Side-chain changes in a minibinder against an ABC transporter ATPase

The target is an ABC transporter ATPase from Cytophagales, or possibly one domain of it.

Target sequence: MFFPFETMPDHSRVWIYQSNRVLTSAETELLSSGLKELCEQWSAHGTPLHTSFTISQQQFVIMMVDEQQHGASGCSIDGSVRYLKSLQGSLSLNFFDRSHIAFLKNGKIVLHDLKELKSLFESKTLTAETVTFNNLVTTKAEWMSQWQVPVINSWLSSYLPKTAVEG

Starting binder sequence: MSIREKQREIRRLLGEIGRMVQREERRGSTDRRYLNQVRYAAQEREYLEQFFEASPENDEHLEVILDALRDLLELVREIARQ

Co-folded model of the target and the binder:
């Protein structure tokens, strides 16, 4: 059962897919239509699930389920993976590459490979104040307050040069 | 790989990564940057385990999880070399 994203409770389980590029408006509309249809079909143990999604900044798909039981999100995760994989070939998209980290730079999303991060922080291309995205948040409340954070407040602070942090 | 083979490999990788993360946690390091990397790896492993348990019979879902676990294993090996 689909509900408007804004109406979902703060405890709702979330998970996030990060696209390898910015979606076009046509791609966003296609994705939204298919995800809404999927949400309308979801149930657990014969009971309709209260589900939603949103597409943020034309790059992130946030799926959401109001869980009444631990693990009730399973068919929603499965259905969303299948749908997103069905689009990848025809649209040349990848939603499942977890080796690229998103940063907000000058109002735009920039993706960097994990292997590049040390060099990028050493050159100050990325800094303590650069905003990054914690795609490991698990609730709507966490998504609203802890998804976008400066590098200094994230696990990526380990990549900052010691002199920059101390000084 | 069959679905059963993928499930077995996922469980093996989760176990191996879990043991490696535990070893790094037990090292008693006071380096906050190192500890943050270990914490991230632990959180990612836990996230992938929940993802796996949510749909353990879906072949395409299992492929996504396998790829992510292989990348995570490489990250944990990098952490261990520090």
């Amino acid at each position: 059962m689909f509900f408007p994203f804004e109406t979902m409770p703060d405890h709702s389980r979330v998970w996030i897919y990060q696209s390898n590029r910015v979606l076009t408006s046509a791609e966003t509309e296609l994705l939204s239509s298919g995800l809404k249809e999927l949400c309308e079909q979801w149930s657990a143990h014969g009971t309709p699930l209260h589900t939603s999604f949103t597409i943020s900044q034309q790059q992130f798909v946030i799926m959401m389920v109001d869980e009444q039981q631990h693990g009730a999100s399973g068919c929603s995760i499965d259905g969303s993976v299948r749908y997103l994989k069905s689009l990848q070939g025809s649209l040349s998209l990848n939603f499942f590459d977890r080796s690229h980290i998103a940063f907000l730079k000058n109002g735009k999303i920039v993706l960097h490979d994990l292997k590049e991060l040390k060099s990028l922080f050493e050159s100050k291309t990325l800094t303590a104040e650069t905003v990054t995205f914690n795609n490991l948040v698990t609730t709507k409340a966490e998504w609203m307050s802890q998804w976008q954070v400066p590098v200094i407040n994230s696990w990526l602070s380990s990549y900052l040069p010691k002199t920059a942090v101390e000084g | 790989m069959s679905i059963r083979e993928k499930q077995r490999e996922i469980r093996r990788l989760l176990g191996e990564i879990g043991r490696m993360v535990q070893r790094e946690e037990r090292r008693g390091s006071t380096d906050r940057r190192y500890l943050n990397q270990v914490r991230y790896a632990a959180q990612e492993r836990e996230y992938l385990e929940q993802f796996f348990e949510a749909s353990p019979e879906n072949d395409e879902h299992l492929e996504v999880i396998l790829d992510a676990l292989r990348d995570l294993l490489e990250l944990v090996r990098e952490i261990a070399r520090q």

Every structure and outcome described here is a computed prediction, with no laboratory measurement behind it.

The first mutant is Tyr40→Phe, in the binder's second helix, where the tyrosine rests against the target's Leu136 and Trp155. The modelled interface deteriorates, and the mutant cannot be placed reliably on the target. Only a hydroxyl has been removed, and the tyrosine's contacts do not explain why that matters. The starting design remains the incumbent, the best design so far.

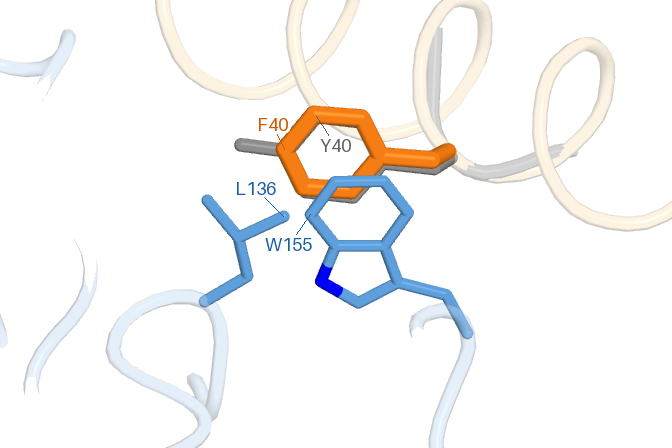
Tyr40→Phe, with the mutant laid onto the earlier design's pose, showing the old side chain in gray, the new one in orange and the target's Leu136 and Trp155 in blue. Throughout, dashed lines are the polar contacts of just the one model drawn; the description keeps to bonds found in a majority of the models.

Ala54→Gly removes a methyl group that touches the target's Ile77 from the end of the same helix. The modelled interface deteriorates, leaving no dependable binding position. Glycine offers no side chain to the isoleucine and tends to loosen helices, and either effect could be responsible.

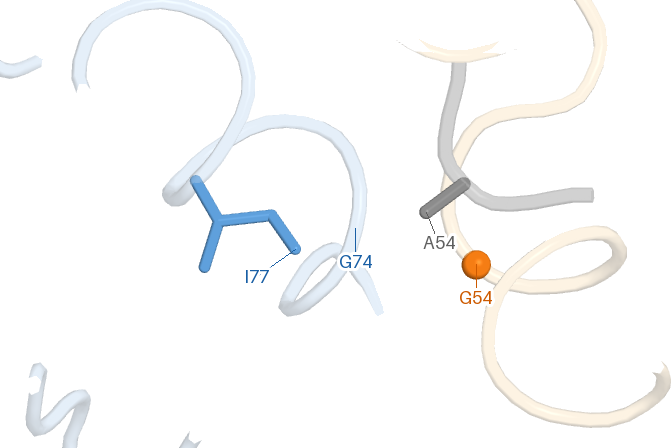
Ala54→Gly beside the target's Gly74 and Ile77.

Phe51→Val changes a second-helix residue whose ring lies against the target's Trp15, Tyr17 and Ile77. Here the modelled interface deteriorates sharply, and the binder's placement becomes uncertain. Valine is hydrophobic too, but it is probably too short to reach this patch, and its branching next to the backbone suits a helix poorly.

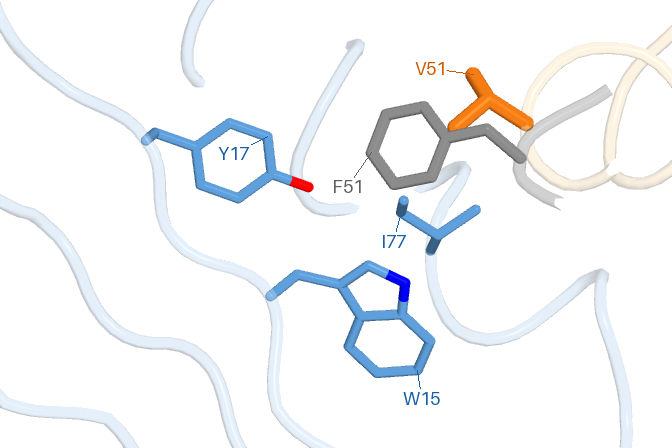
Phe51→Val with the target's Trp15, Tyr17 and Ile77.

Glu44, midway along the second helix, forms a salt bridge with the target's Arg98. With Glu44→Gln, the modelled interface deteriorates greatly, and no trustworthy arrangement of the two chains emerges. Glutamine has nearly the shape of glutamate without its charge, which suggests that the charge is what counts opposite this arginine.

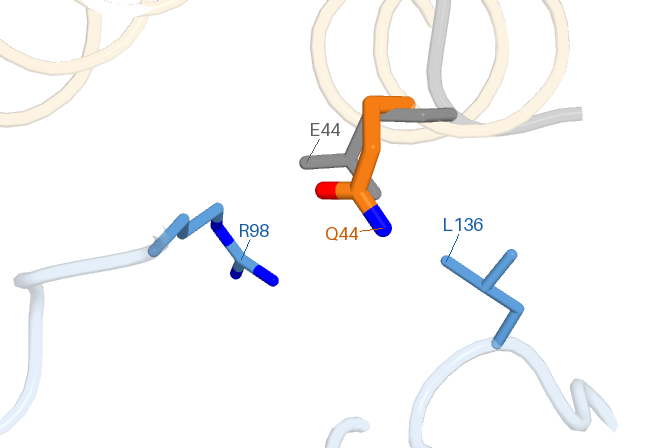
Glu44→Gln near the target's Arg98 and Leu136.

Asp71→Leu lies in the binder's third helix, where the aspartate sits close to another negative charge, the target's Asp97. The modelled interface improves markedly. Leu71 settles against the target's Arg98 and Ser99, although the binder's Tyr47 loses its contact with Arg98. The change probably both relieves a repulsion and supplies a nonpolar surface to lie against this target loop. This mutant becomes the incumbent.

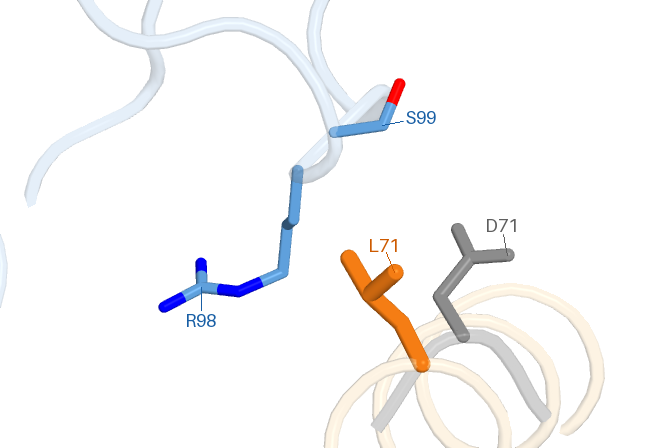
Asp71→Leu with the target's Arg98 and Ser99.

Glu60→Arg reverses the charge of a residue early in the third helix that leans on the target's Lys85. A large deterioration of the modelled interface follows. Arg60 finds no lasting partner. Elsewhere in the binder, Tyr47 regains the target's Arg98, but Phe51 loses Trp15 and Tyr17, and Ala54 loses Ile77. A positive charge near the lysine may push this end of the binder out of position.

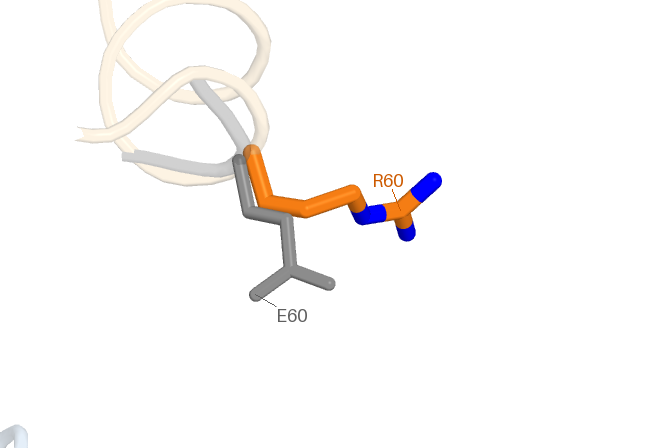
Glu60→Arg, with the old binder laid onto the new pose and no target residue close enough to draw.

Next door, the binder's His61 touches Val81 on a target helix. On making His61→Asn, the modelled interface deteriorates severely. Asn61 keeps the contact with Val81 and adds a hydrogen bond to the target's Asp78, yet the binder's Phe51 again parts from Trp15 and Tyr17, and its Ala54 from Ile77. The histidine ring may help seat the binder in a way that the smaller amide cannot. One new hydrogen bond apparently does not make up for the lost hydrophobic packing.

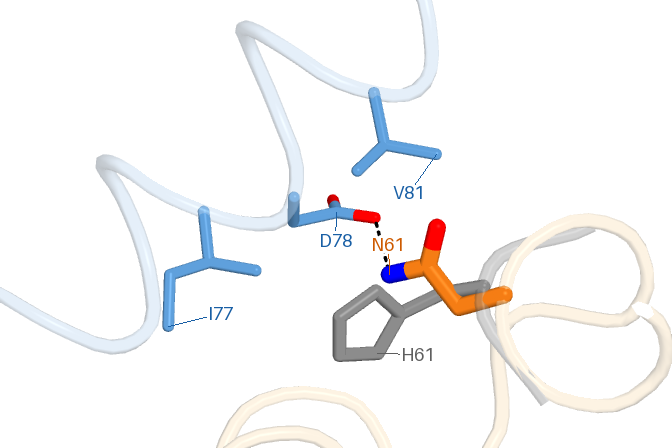
His61→Asn among the target's Ile77, Asp78 and Val81.

Val64→Glu puts a charge on the third helix in place of a side chain that contacts the target's Phe96. The modelled interface improves. Glu64 forms a salt bridge with the target's Lys85, and the binder shifts. Its Gln43 now meets Leu136, its Gln50 hydrogen-bonds to Trp15, and its Phe51 moves from Trp15 to Phe96. Its Asn36 gives up a hydrogen bond to Ser157, and its Glu44 a contact with Leu136. A polar side chain seems to suit the neighbourhood of the lysine, though the gain cannot be assigned to the salt bridge alone when so much moves. The new incumbent carries Asp71→Leu + Val64→Glu.

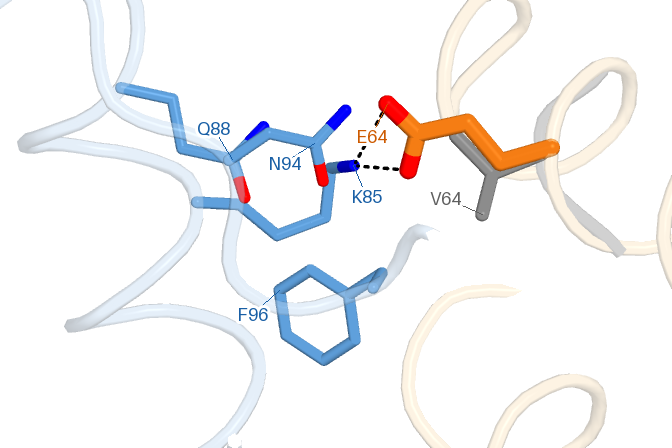
Val64→Glu, with the old binder laid onto the new pose, near the target's Lys85, Gln88, Asn94 and Phe96.

Gln50→Tyr replaces the second-helix residue that now hydrogen-bonds to Trp15, on a strand of the target. The modelled interface is essentially unchanged. Tyr50 lies against the target's Trp15 and Gly74, and the binder's Glu64 picks up a hydrogen bond to Gln88. Aromatic packing appears to be an even exchange for the glutamine's hydrogen bond, and the incumbent keeps Gln50.

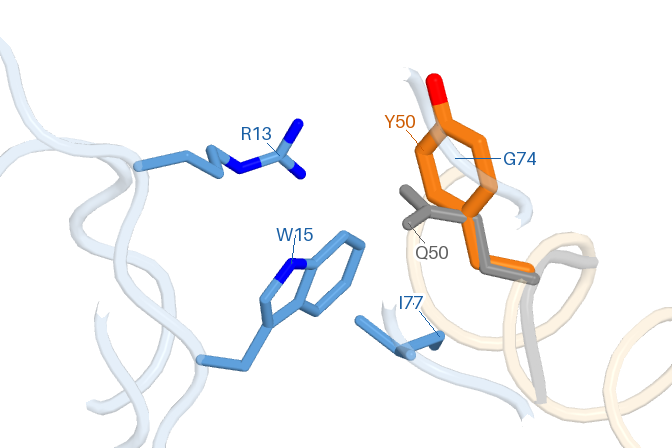
Gln50→Tyr with the target's Arg13, Trp15, Gly74 and Ile77.

Glu44→Arg returns to the binder residue that pairs with the target's Arg98, this time reversing its charge. The modelled interface deteriorates steeply. Arg44 touches the target's Leu136 but brings its positive charge close to Arg98, and the binder moves. Its Phe51 slips from Phe96 back to Trp15, its Gln50 loses the bond to Trp15, and its Ala54 leaves Asp78. Since both a neutral and a positive replacement fare so badly, position 44 most likely needs a negative charge.

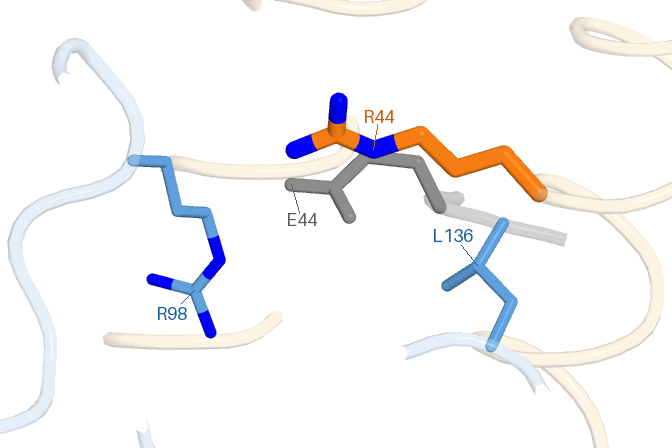
Glu44→Arg near the target's Arg98 and Leu136.

Glu53→Asn alters a residue late in the second helix that only grazes the target's Asp78. The modelled interface stays about the same. Asn53 is just as marginal a contact, so this position is probably too peripheral for its charge to matter. The change is not kept.

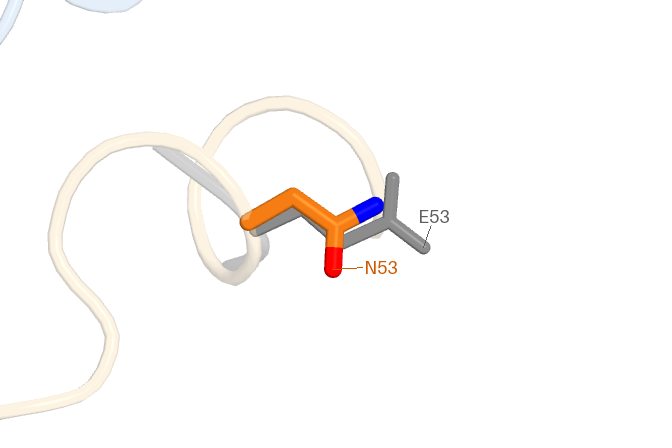
Glu53→Asn, with no target residue near enough to be shown.

Tyr40→Phe is now made in the incumbent that carries Leu71 and Glu64, where the tyrosine still lies on the target's Leu136 and Trp155. This time the modelled interface holds steady. Phe40 keeps both contacts, while other binder residues rearrange. Tyr47 gains a hydrogen bond to Arg98, Gln50 switches from Trp15 to Arg13, Phe51 trades Phe96 for Trp15, and Gln43 leaves Leu136. The ring alone seems sufficient here, perhaps because a better-anchored binder tolerates a change that the starting design could not. Tyr40 stays.

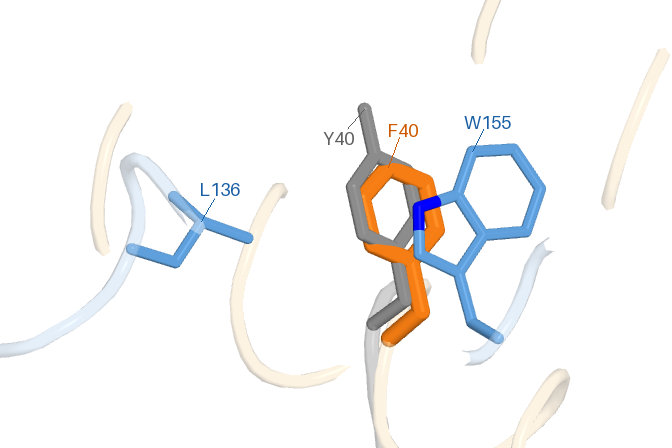
Tyr40→Phe against the target's Leu136 and Trp155.

Phe51→Leu changes the binder ring that, in the incumbent, touches the target's Tyr17, Ile77 and Phe96. The modelled interface improves. Leu51 keeps only the contact with Phe96, and the binder's Glu64 gains a hydrogen bond to the target's Asn94. Leucine reaches farther than valine and is less bulky than phenylalanine, so it may let the helices settle more comfortably, although valine was tried in a different background. The change joins the incumbent.

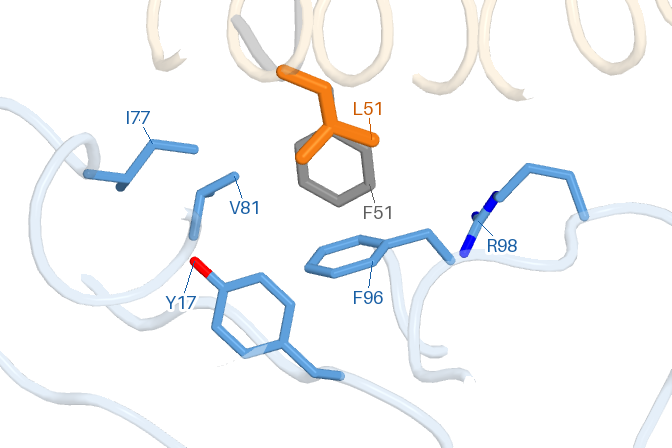
Phe51→Leu among the target's Tyr17, Ile77, Val81, Phe96 and Arg98.

Glu64→Val restores the original residue in place of the glutamate, which now has a salt bridge to the target's Lys85 and a hydrogen bond to its Asn94. The modelled interface deteriorates substantially. Val64 returns to the target's Phe96, and the binder's Gln50 shifts its hydrogen bond from Trp15 to Arg13. A purely nonpolar side chain appears ill suited to a site bordered by lysine and asparagine.

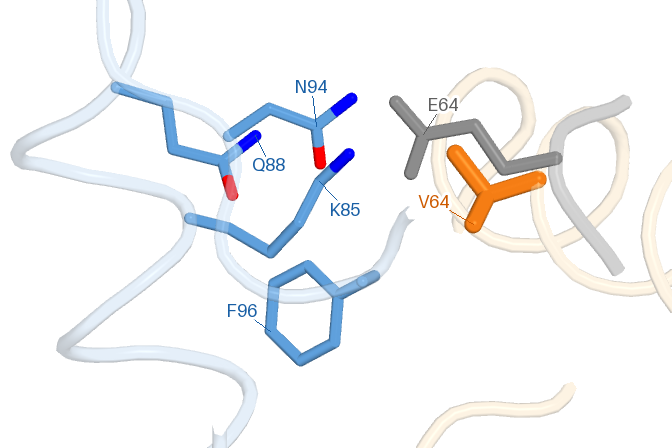
Glu64→Val with the target's Lys85, Gln88, Asn94 and Phe96.

Glu64→Thr replaces the same glutamate, the partner of the target's Lys85 and Asn94, with a small polar residue. There is no appreciable change in the modelled interface. Thr64 rests on the target's Phe96, as valine does, and makes neither of the glutamate's bonds, so the salt bridge is evidently dispensable. Threonine has a hydroxyl where valine has a methyl, which points to polarity as the useful property, though the contacts do not explain the gap between the two. The incumbent retains Glu64.

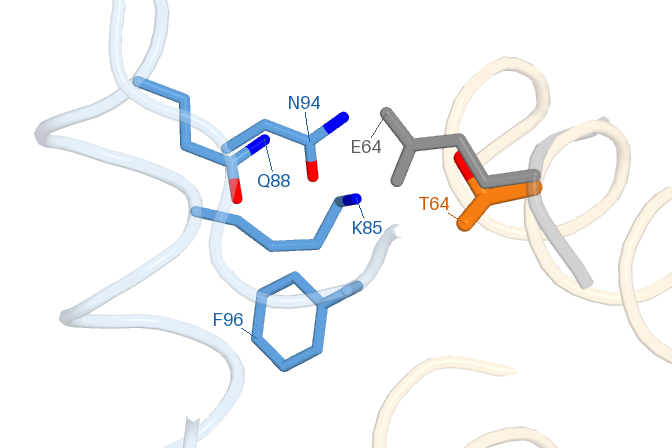
Glu64→Thr with the target's Lys85, Gln88, Asn94 and Phe96.

Gln43→Leu makes a second-helix residue that touches the target's Leu136 hydrophobic. The modelled interface neither improves nor deteriorates noticeably. Leu43 holds the same contact. The binder's Tyr47 gains Tyr17 and its His61 hydrogen-bonds to Lys85, but its Arg33 loses hydrogen bonds to the backbone of Ser157 and Ser158, and its Ala54 loses Ile77. The gains and losses may simply cancel, and Gln43 is retained.

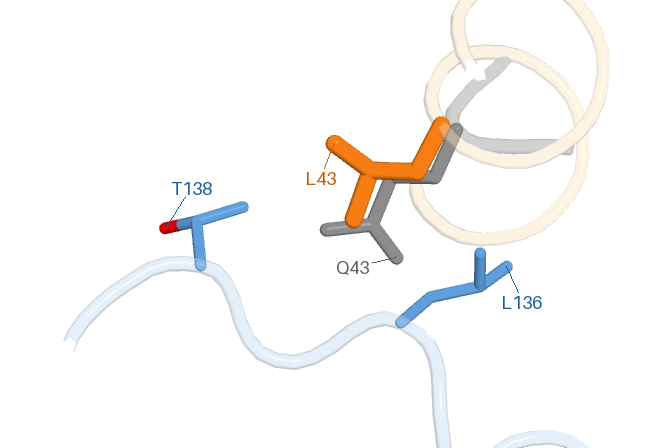
Gln43→Leu beside the target's Leu136 and Thr138.

Asn36→Ile falls early in the second helix, where the asparagine only brushes the target's Ser154, Trp155 and Ser157. The modelled interface comes out much as before. Ile36 packs against Ser154 and Trp155. The binder's Arg39 gains a salt bridge to Glu142, its Gln43 a hydrogen bond to the backbone of Leu136, and its Tyr47 a contact with Tyr17. In exchange, its Arg33 and Gln37 lose their hydrogen bonds in the region of Ser157 and Ser158. The new contacts seem only to replace the old, and the change is not adopted.

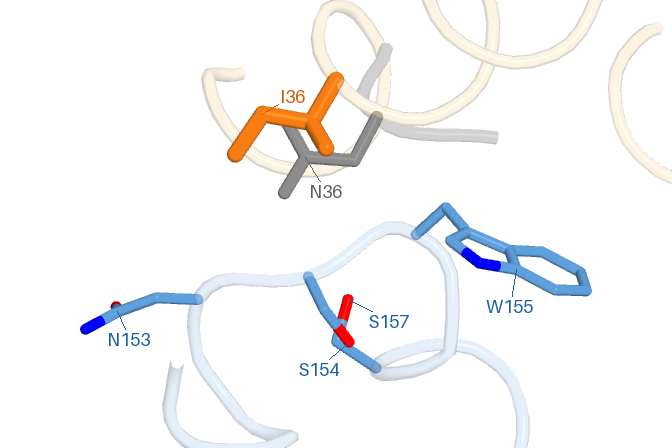
Asn36→Ile near the target's Asn153, Ser154, Trp155 and Ser157.

The best design overall carries Phe51→Leu + Val64→Glu + Asp71→Leu. Its modelled interface is greatly improved over that of the starting design and is predicted with confidence.

Final binder sequence: MSIREKQREIRRLLGEIGRMVQREERRGSTDRRYLNQVRYAAQEREYLEQLFEASPENDEHLEEILDALRLLLELVREIARQ

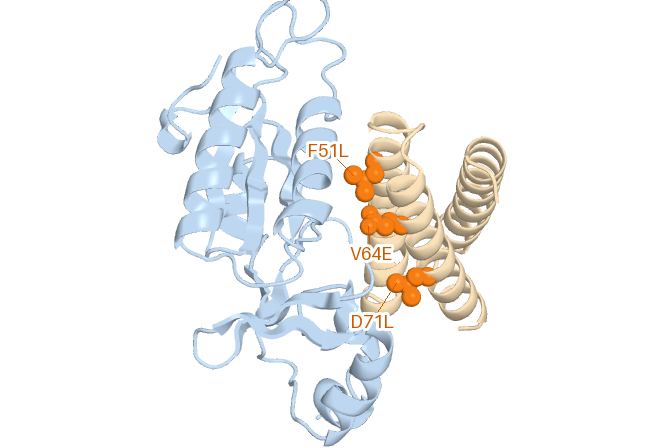
The whole final complex, with the target in pale blue, the binder in pale orange and the side chains that differ from the start as orange spheres.

For this target, the predictions favor a binder whose second and third helices close around the loop bearing Phe96 and Arg98. They favor a negative charge at binder position 44 to pair with Arg98, and leucine at 71, against the target's Ser99 and Leu114, over an aspartate near Asp97. At 51 they favor a medium-sized hydrophobic side chain, leucine, on the target's Phe96. At 64 they favor a polar residue, either glutamate reaching Lys85 and Asn94 or threonine.

Around this core, the favored design keeps an aromatic ring at 40 on the target's Leu136 and Trp155, with tyrosine the safer choice, along with Ala54 against Ile77 and His61 beside Lys85. The binder's Arg33, Gln37, Tyr47, Ala68 and Leu75 also make contacts, but their importance is untested. Positions 36, 43, 50 and 53 each accept the one replacement tried without benefit. The predictions disfavor glutamine or arginine at 44, arginine at 60, asparagine at 61, glycine at 54, and valine at 51 or 64.